User: I have a 68-residue minibinder against a DUF4426 domain-containing protein from Oceanospirillaceae.

The target sequence is: MNVYQFLQTHRSRLIQYLTIGFALLFASLSWAEQKITVGDYEVHYSAFNSSFLQPKVAESYGIQRSKYRGVVNITVLKKGADGKTTPARAFIKGKVKNLIEQTNNLNFRPIIESDAIYHIAEFKISSEDTLTFNLDIQPDPNQPAFPLSFRQAVYPE

The starting design is: DEEEELSEEEAFARFLALLNEFQRARHRGNKKEAQAALRKMQALEKRSKGKPIVRQMFQGVKKKFQQQ

The two are predicted to dock like this:
Amino acid sequence: MNVYQFLQTHRSRLIQYLTIGFALLFASLSWAEQKITVGDYEVHYSAFNSSFLQPKVAESYGIQRSKYRGVVNITVLKKGADGKTTPARAFIKGKVKNLIEQTNNLNFRPIIESDAIYHIAEFKISSEDTLTFNLDIQPDPNQPAFPLSFRQAVYPE
Amino acid sequence: DEEEELSEEEAFARFLALLNEFQRARHRGNKKEAQAALRKMQALEKRSKGKPIVRQMFQGVKKKFQQQ
């Protein structure tokens, strides 16, 4: 194999890897799914303004309603052998970062309903912004946490 | 494929994705996309009858949208 044949062979693979990496970047910029799959886990993620909650619901969840306060929700579903998903509780740690690189810790807590489990944390919305969430999610205490990073536009309304 | 009965978590997750789509469309001034997202949220709320979190959230969206 000469140098030109080696370069042509690996150039195609490099373009393929760059295309996959570029598509993954676009997938992380696509907010239509807002879901990742890691092994048997489906993780749904989103942030929304606390003002969308009814006052009674916000109070029952211990959330202050304000146009300046956001809620990030992480829902973990485990796919069983039968293909059906069930809710899973997870330990979640993480941070939120604004466009000027100011970082705050997120304090996640579970919300457990009869047959639903959510994980929420509150954060400030000072102005229209695009926030970066960097989380570590551990639904199985006997396995390492896995990372989840996403960006979310937020609005004070 | 036909959407099957959704769990409360799945319904909420889909609602939040539509809410984000709605908010992005509104803030870009795209009224047609915002209305389409709102109609999808309403359809999801109807399909999720008995799922209180989706109903509560959609009531909040309607209240804010009607006031603005």

How does it sit on the target?

Expert: The binder's helix 1 lies across the target's strands. Its E9 nestles near target T75 and A116, F12 and L16 rest on target F48, and N20 hydrogen bonds to target Q34, S46 and Q152. Further along, binder Q23, R26 and H27 reach the target's terminal E157. From helix 3, M57, V61 and K64 gather around target F52.

These structures, and every verdict on whether binding rises, falls or holds, are computed rather than measured.

User: Does H27V/Q56V/Q59H make the binder stick better?

Expert: No, predicted binding is far worse, with no reliable pose. Valine cannot make the hydrogen bond from binder H27 to target E157, and Q56V shortens a side chain that rests on target V57. Either could matter, but the mutations come together.

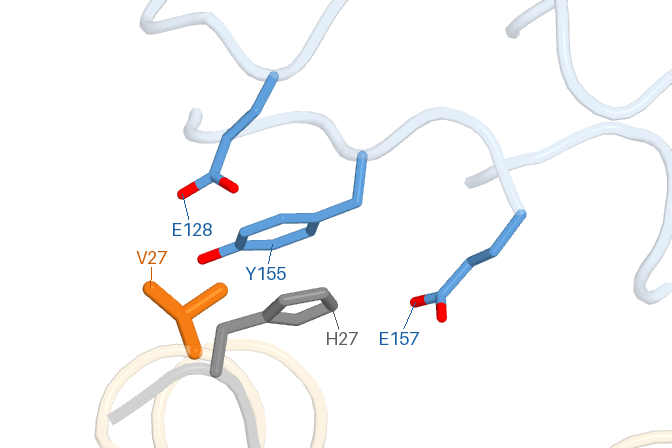
H27V is laid onto the earlier pose, with the old side chain gray, the new one orange, and target E128, Y155 and E157 blue. Only one of the repeated predictions is pictured each time, with dashes for its possible hydrogen bonds; the discussion ignores those that don't recur across predictions.

User: Back on the starting design, which direction does binding move with L16F/Q23Y/Q59E?

Expert: Sharply downward in the prediction, and the binder's placement becomes uncertain. Originally, binder L16 fits against target S46 and F48, while binder Q23 hydrogen bonds to target E157. Aromatic rings may be too bulky for these spots.

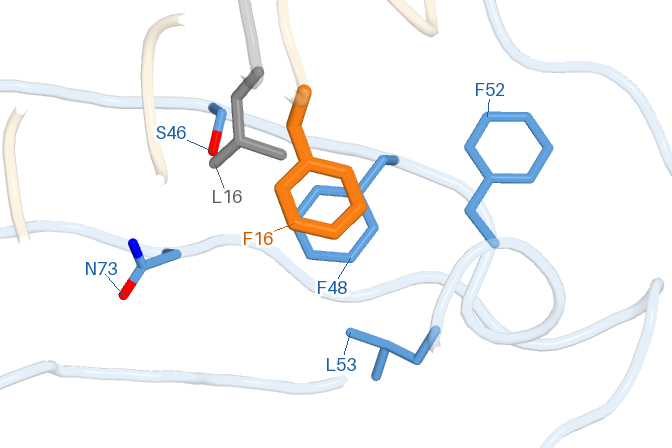
L16F is shown with target S46, F48, F52, L53 and N73.

User: Does Q59H alone reduce affinity?

Expert: No, predicted affinity stays about the same. Histidine leans on target Q54, which glutamine only grazes, to no evident benefit. The drop with H27V/Q56V/Q59H therefore probably involves one or both valines.

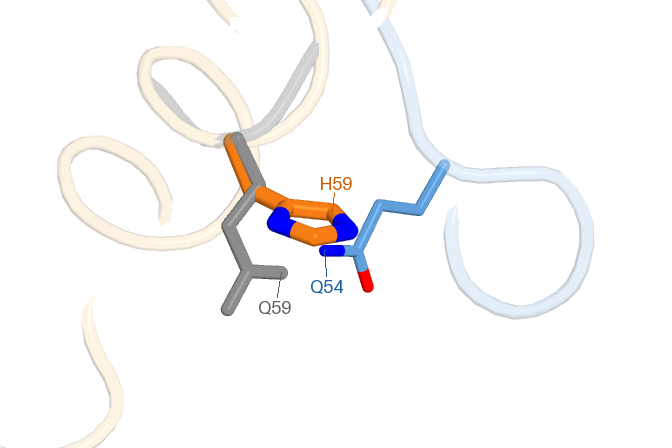
Q59H is shown beside target Q54.

User: Does R24Y help or hurt?

Expert: Neither, as modelled. Arginine rests against target W31, whereas tyrosine just brushes target Y155. Binder N20 gains packing against target Q152, while binder F12 and M57 lose theirs against target F48. The starting sequence remains the working design.

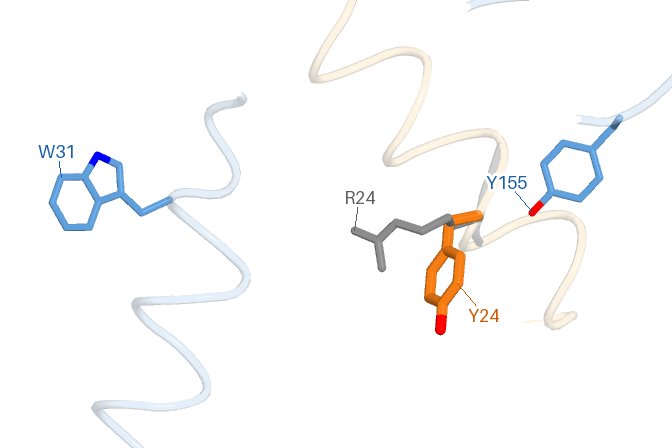
R24Y is shown with target W31 and Y155.

User: Does E9A improve binding?

Expert: No, computed binding stays roughly where it is. Alanine keeps target A116 but gives up target T75, L77, P87 and Y118, plus a hydrogen bond to the target's I117 backbone. Binder A17 picks up target Q34. A residue rich in contacts can apparently be dispensable.

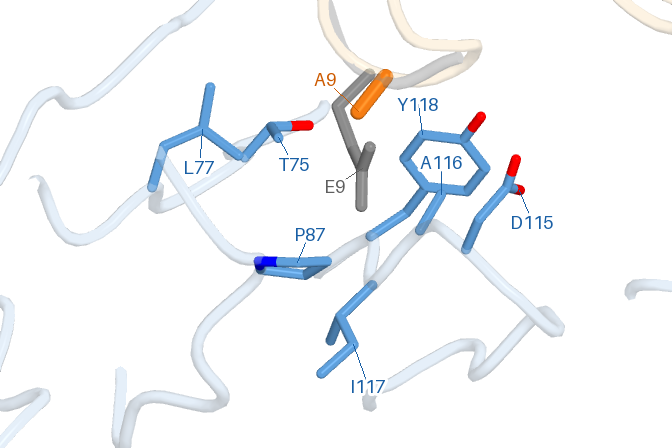
E9A is shown with target T75, L77, P87, A116, I117 and Y118.

User: Which way does binding go with K51S?

Expert: Upward, by prediction, so this becomes the working design. Neither residue at this loop position holds a steady target contact, but nearby binder I53 now meets target Y61. Serine may help indirectly by changing how helix 3 begins.

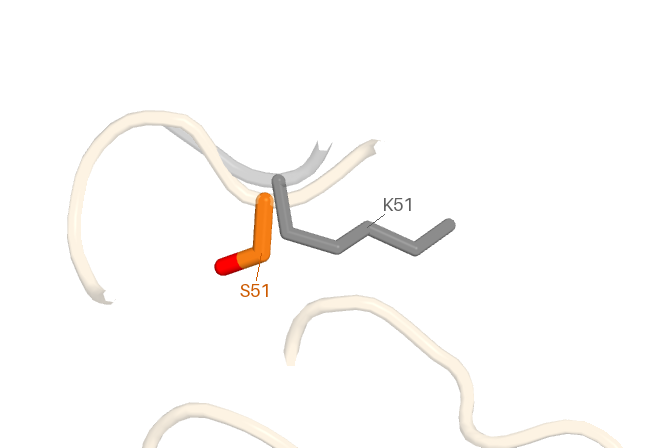
K51S is shown with no target residue close enough to draw.

User: With K51S kept, does E8L/P52L lower affinity?

Expert: No, expected affinity is essentially unchanged, and neither mutation is kept. Binder position 8 touches target A116 as either residue. Binder L52 only skims target E113, adding little over a proline with no steady contact.

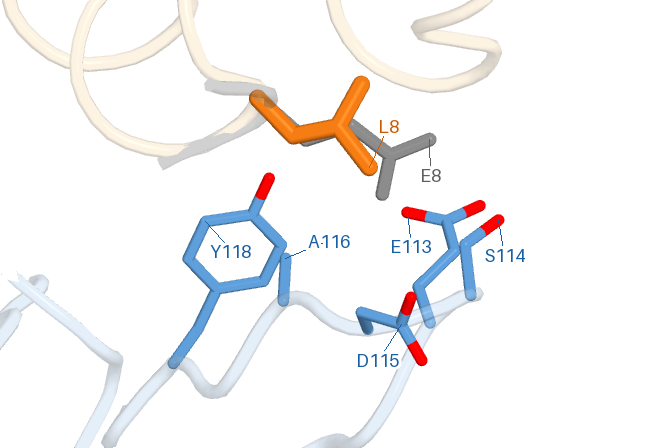
E8L is shown with target E113, D115, A116 and Y118.

User: Does L16F/R24Y help or hurt?

Expert: It hurts predicted binding badly. Binder position 16 keeps target S46 but loses F48, and binder E9 loses target Y118 and its bond to the I117 backbone. Binder position 24 grazes target Y155 either way. Since R24Y alone is neutral on the starting design, a poorly fitting phenylalanine is the likelier cause.

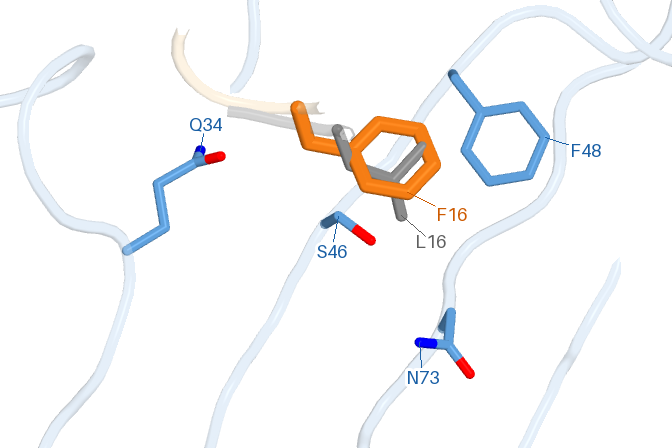
L16F is shown with target Q34, S46, F48 and N73.

User: Does E8L/E9A/H27R tighten binding?

Expert: No, modelled binding is worse. Binder R27 stays against target Y155 but lacks histidine's hydrogen bond to target E157. Binder A9 retains only target A116, which binder L8 now hardly reaches. E8L and E9A are each tolerated in other designs, so H27R is suspect, though loosening both ends of the helix could also be responsible.

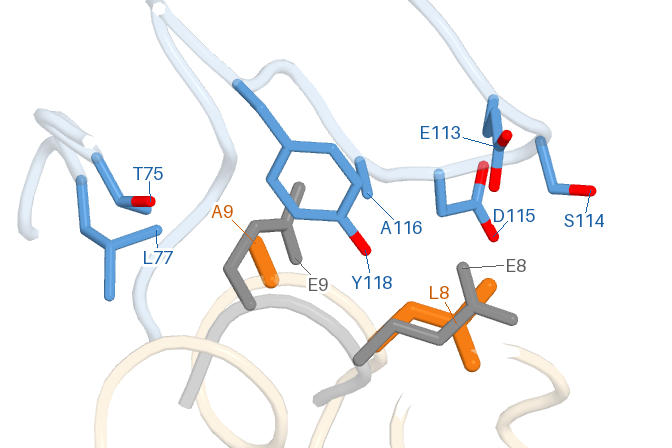
E9A and E8L are shown with target T75, L77, E113, A116 and Y118.

User: Where does A13I move binding?

Expert: Downward, as computed. Isoleucine keeps alanine's contact with target H44 and adds target T75, but binder E9 and E10 both lose target L77. The larger side chain may gain its packing at its neighbours' expense.

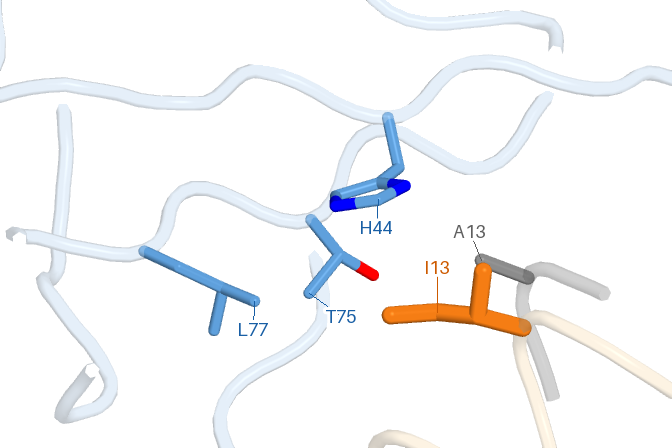
A13I is shown with target H44, T75 and L77.

User: Does A17P/I53L/K64R reduce affinity?

Expert: No, it raises predicted affinity, and all three join K51S in the working design. Binder P17 settles against target Q34, which alanine scarcely reaches, and binder position 53 moves from target Y61 to Y118. Binder position 64 trades lysine's hydrogen bonds to target S51 and the E157 backbone for a bond to the S51 backbone and packing against F52. Arginine's flat end suits an aromatic neighbour, but no single mutation can take the credit.

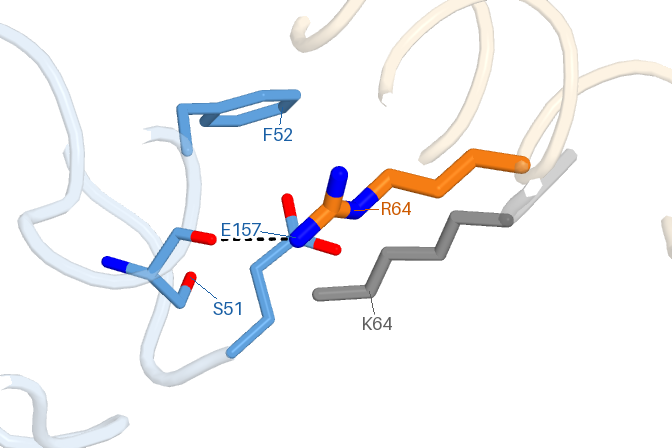
K64R is shown with target S51, F52 and E157, with the old binder laid onto the new pose.

User: On that background, does E21Y/R26K/Q56Y help or hurt?

Expert: It hurts, according to the prediction. Binder position 21 stays off the interface, and K26 preserves the salt bridge to target E157. Binder Y56 keeps target Q54 but exchanges V57 for L53 and P55. Binder R64 loses its bond to the target's S51 backbone, and binder R24 leaves target Y155, so the cost may be indirect.

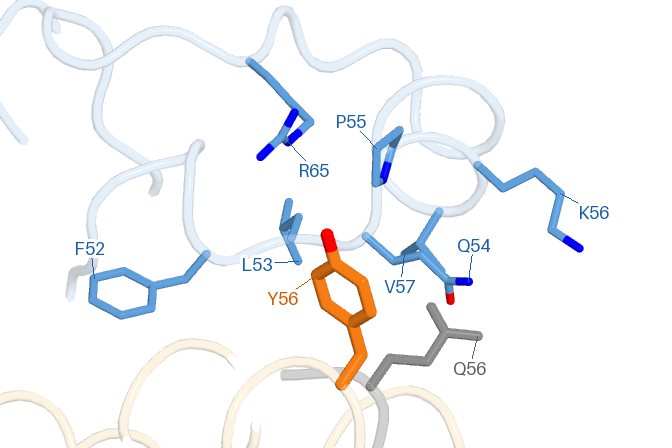
Q56Y is shown with target L53, Q54, P55 and V57.

User: Does E4D make the binder hold on better?

Expert: No, predicted binding holds about level. Neither acidic residue at this binder loop position engages the target steadily, so shortening the side chain has little to disturb.

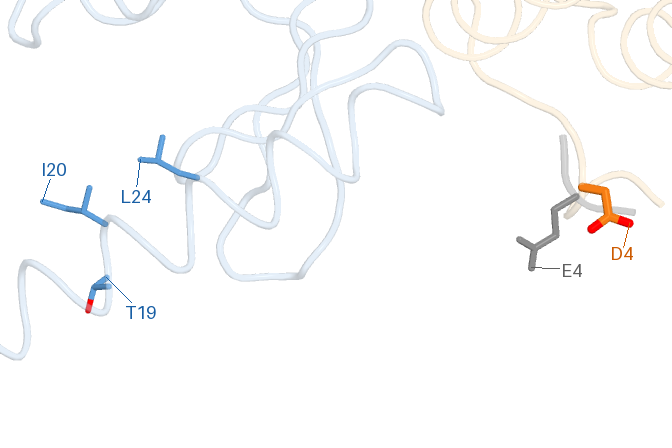
E4D is shown with target T19, I20 and L24.

User: In which direction does E8L/L19F/R64K take binding?

Expert: Steeply downward in the model, and the pose shifts. Binder F19 adds target F48 to leucine's contact with F52, binder K64 recovers its earlier hydrogen bonds, and binder L8 stays on target A116. Meanwhile, binder E9 leaves target T75, P87 and A116. Because binder L8 and K64 are tolerated in other designs, the new ring may be levering helix 1 out of place.

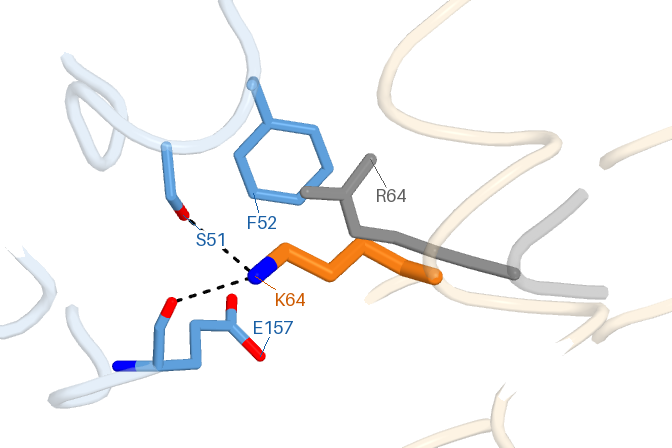
R64K is shown with target S51, F52 and E157.

User: Does E10Q/Q23K/L53T weaken affinity?

Expert: Yes, predicted affinity falls greatly, and no dependable pose emerges. In the working design, binder Q23 hydrogen bonds to target N49 and E157 while lying against F52 and Y155. Lysine cannot both donate and accept as that amide does. Threonine also offers target Y118 less hydrophobic surface than binder L53. Either could contribute, while binder E10 has only glancing contacts to lose.

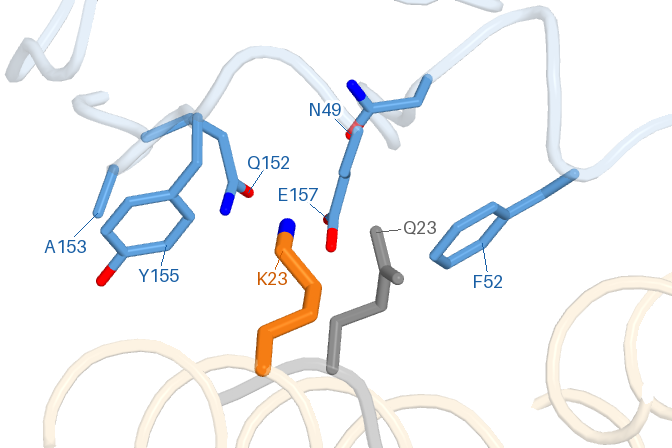
Q23K is shown with target N49, F52, Y155 and E157.

User: Is N20F a help or a hindrance?

Expert: A major hindrance to predicted binding, leaving the binder without a convincing placement. Binder N20 hydrogen bonds to target S46, Q152 and the A47 backbone. Phenylalanine cannot replace those bonds and probably crowds this polar site.

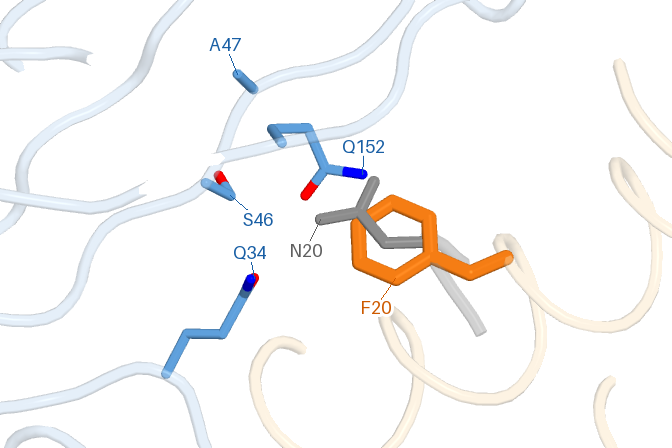
N20F is shown with target Q34, S46, A47 and Q152.

User: Does E4S strengthen binding?

Expert: No, computed binding is much the same. Like glutamate, serine makes no lasting target contact here. Binder M57 regains target L53, but the working design stays as it is.

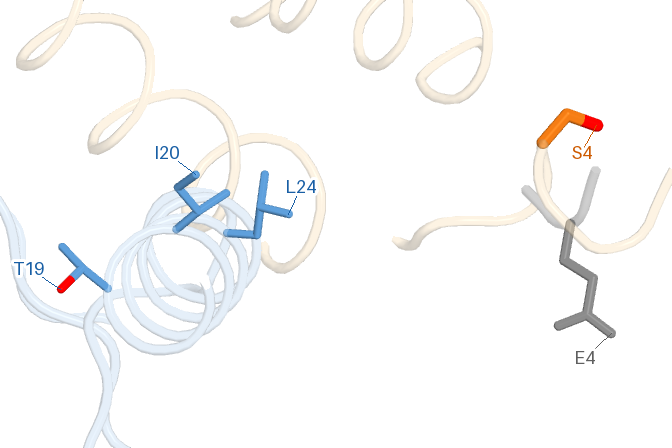
E4S is shown with target T19, I20 and L24.

User: Which way does A13I/G60E move binding?

Expert: Upward, as predicted, and both mutations enter the working design. Binder I13 again adds target T75 to H44, while binder E9 loses target L77. Where glycine has no steady contact, binder E60 lies against target F52 and Q54 and forms a salt bridge with target R65. A13I alone hurts an earlier design, which points toward G60E, but the background differs and G60E is not tested alone.

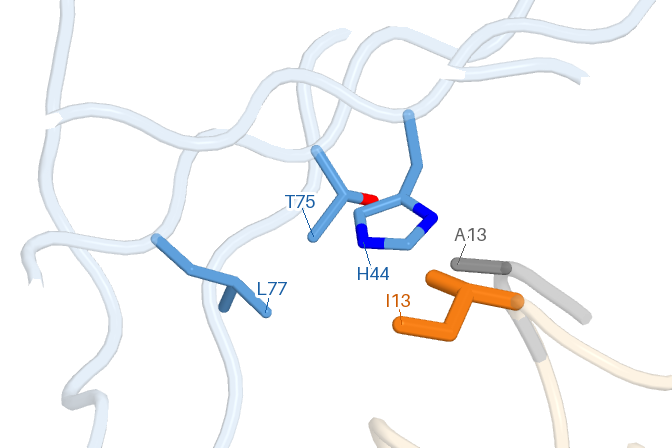
A13I is shown beside target H44, T75 and L77.

User: Does P52L reduce affinity now?

Expert: No, expected affinity stays about as it is, and the mutation is not kept. Neither proline nor leucine holds on to the target here. Binder Q56 gains hydrogen bonding with target Q54, without a clear payoff.

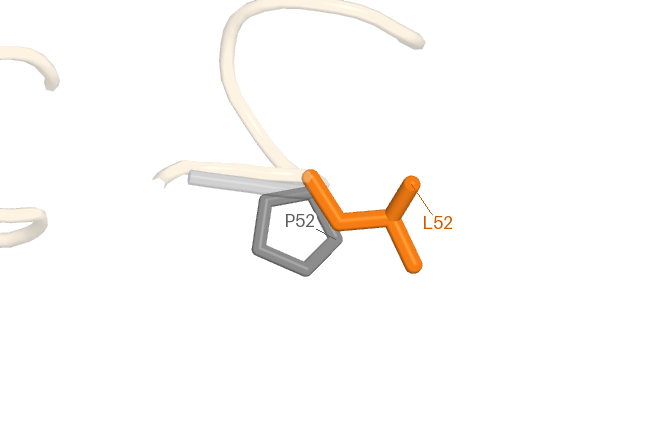
P52L is shown with no target residue near enough to draw.

User: Which design comes out best overall?

Expert: The one carrying A13I/A17P/K51S/I53L/G60E/K64R. It is predicted to bind far better than the start, and its interface is modelled with confidence.

Its sequence is: DEEEELSEEEAFIRFLPLLNEFQRARHRGNKKEAQAALRKMQALEKRSKGSPLVRQMFQEVKKRFQQQ

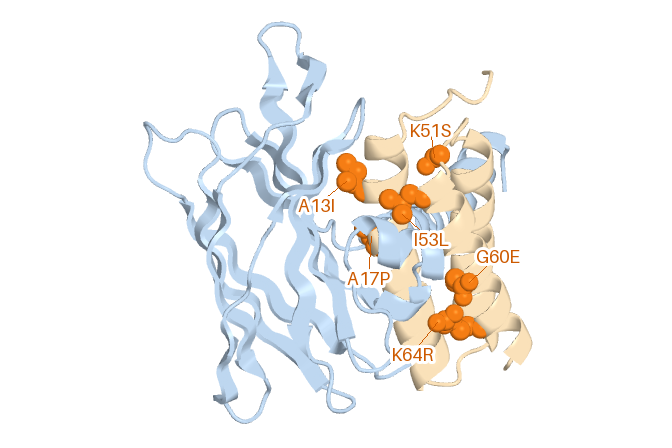
The final complex shows the target in pale blue and the binder in pale orange, with side chains that differ from the start as orange spheres.

User: What does this target want from a binder?

Expert: The predictions favor hydrophobic cover for target F48 and F52, supplied by binder F12, L16, L19, M57 and V61. Beside that patch, they favor well-matched polar groups: binder N20 for target Q34, S46 and the A47 backbone, binder Q23 for target N49 and E157, and binder R26 and H27 for that same glutamate.

The best predicted design also puts an acid at binder position 60 opposite target R65, arginine at 64 against target S51 and F52, and proline at 17 against target Q34, although each arrives with other mutations. Binder S51 seems to help indirectly, while binder I13 is favored only in combination. Binder positions 4, 9, 24, 52 and 59 each tolerate the single mutations tried.

The clearest thing to avoid is phenylalanine at binder position 20. With less certainty, because the mutations come in groups, the predictions also disfavor phenylalanine in place of binder L16 or L19, and the replacements tried for binder Q23, H27 and Q56.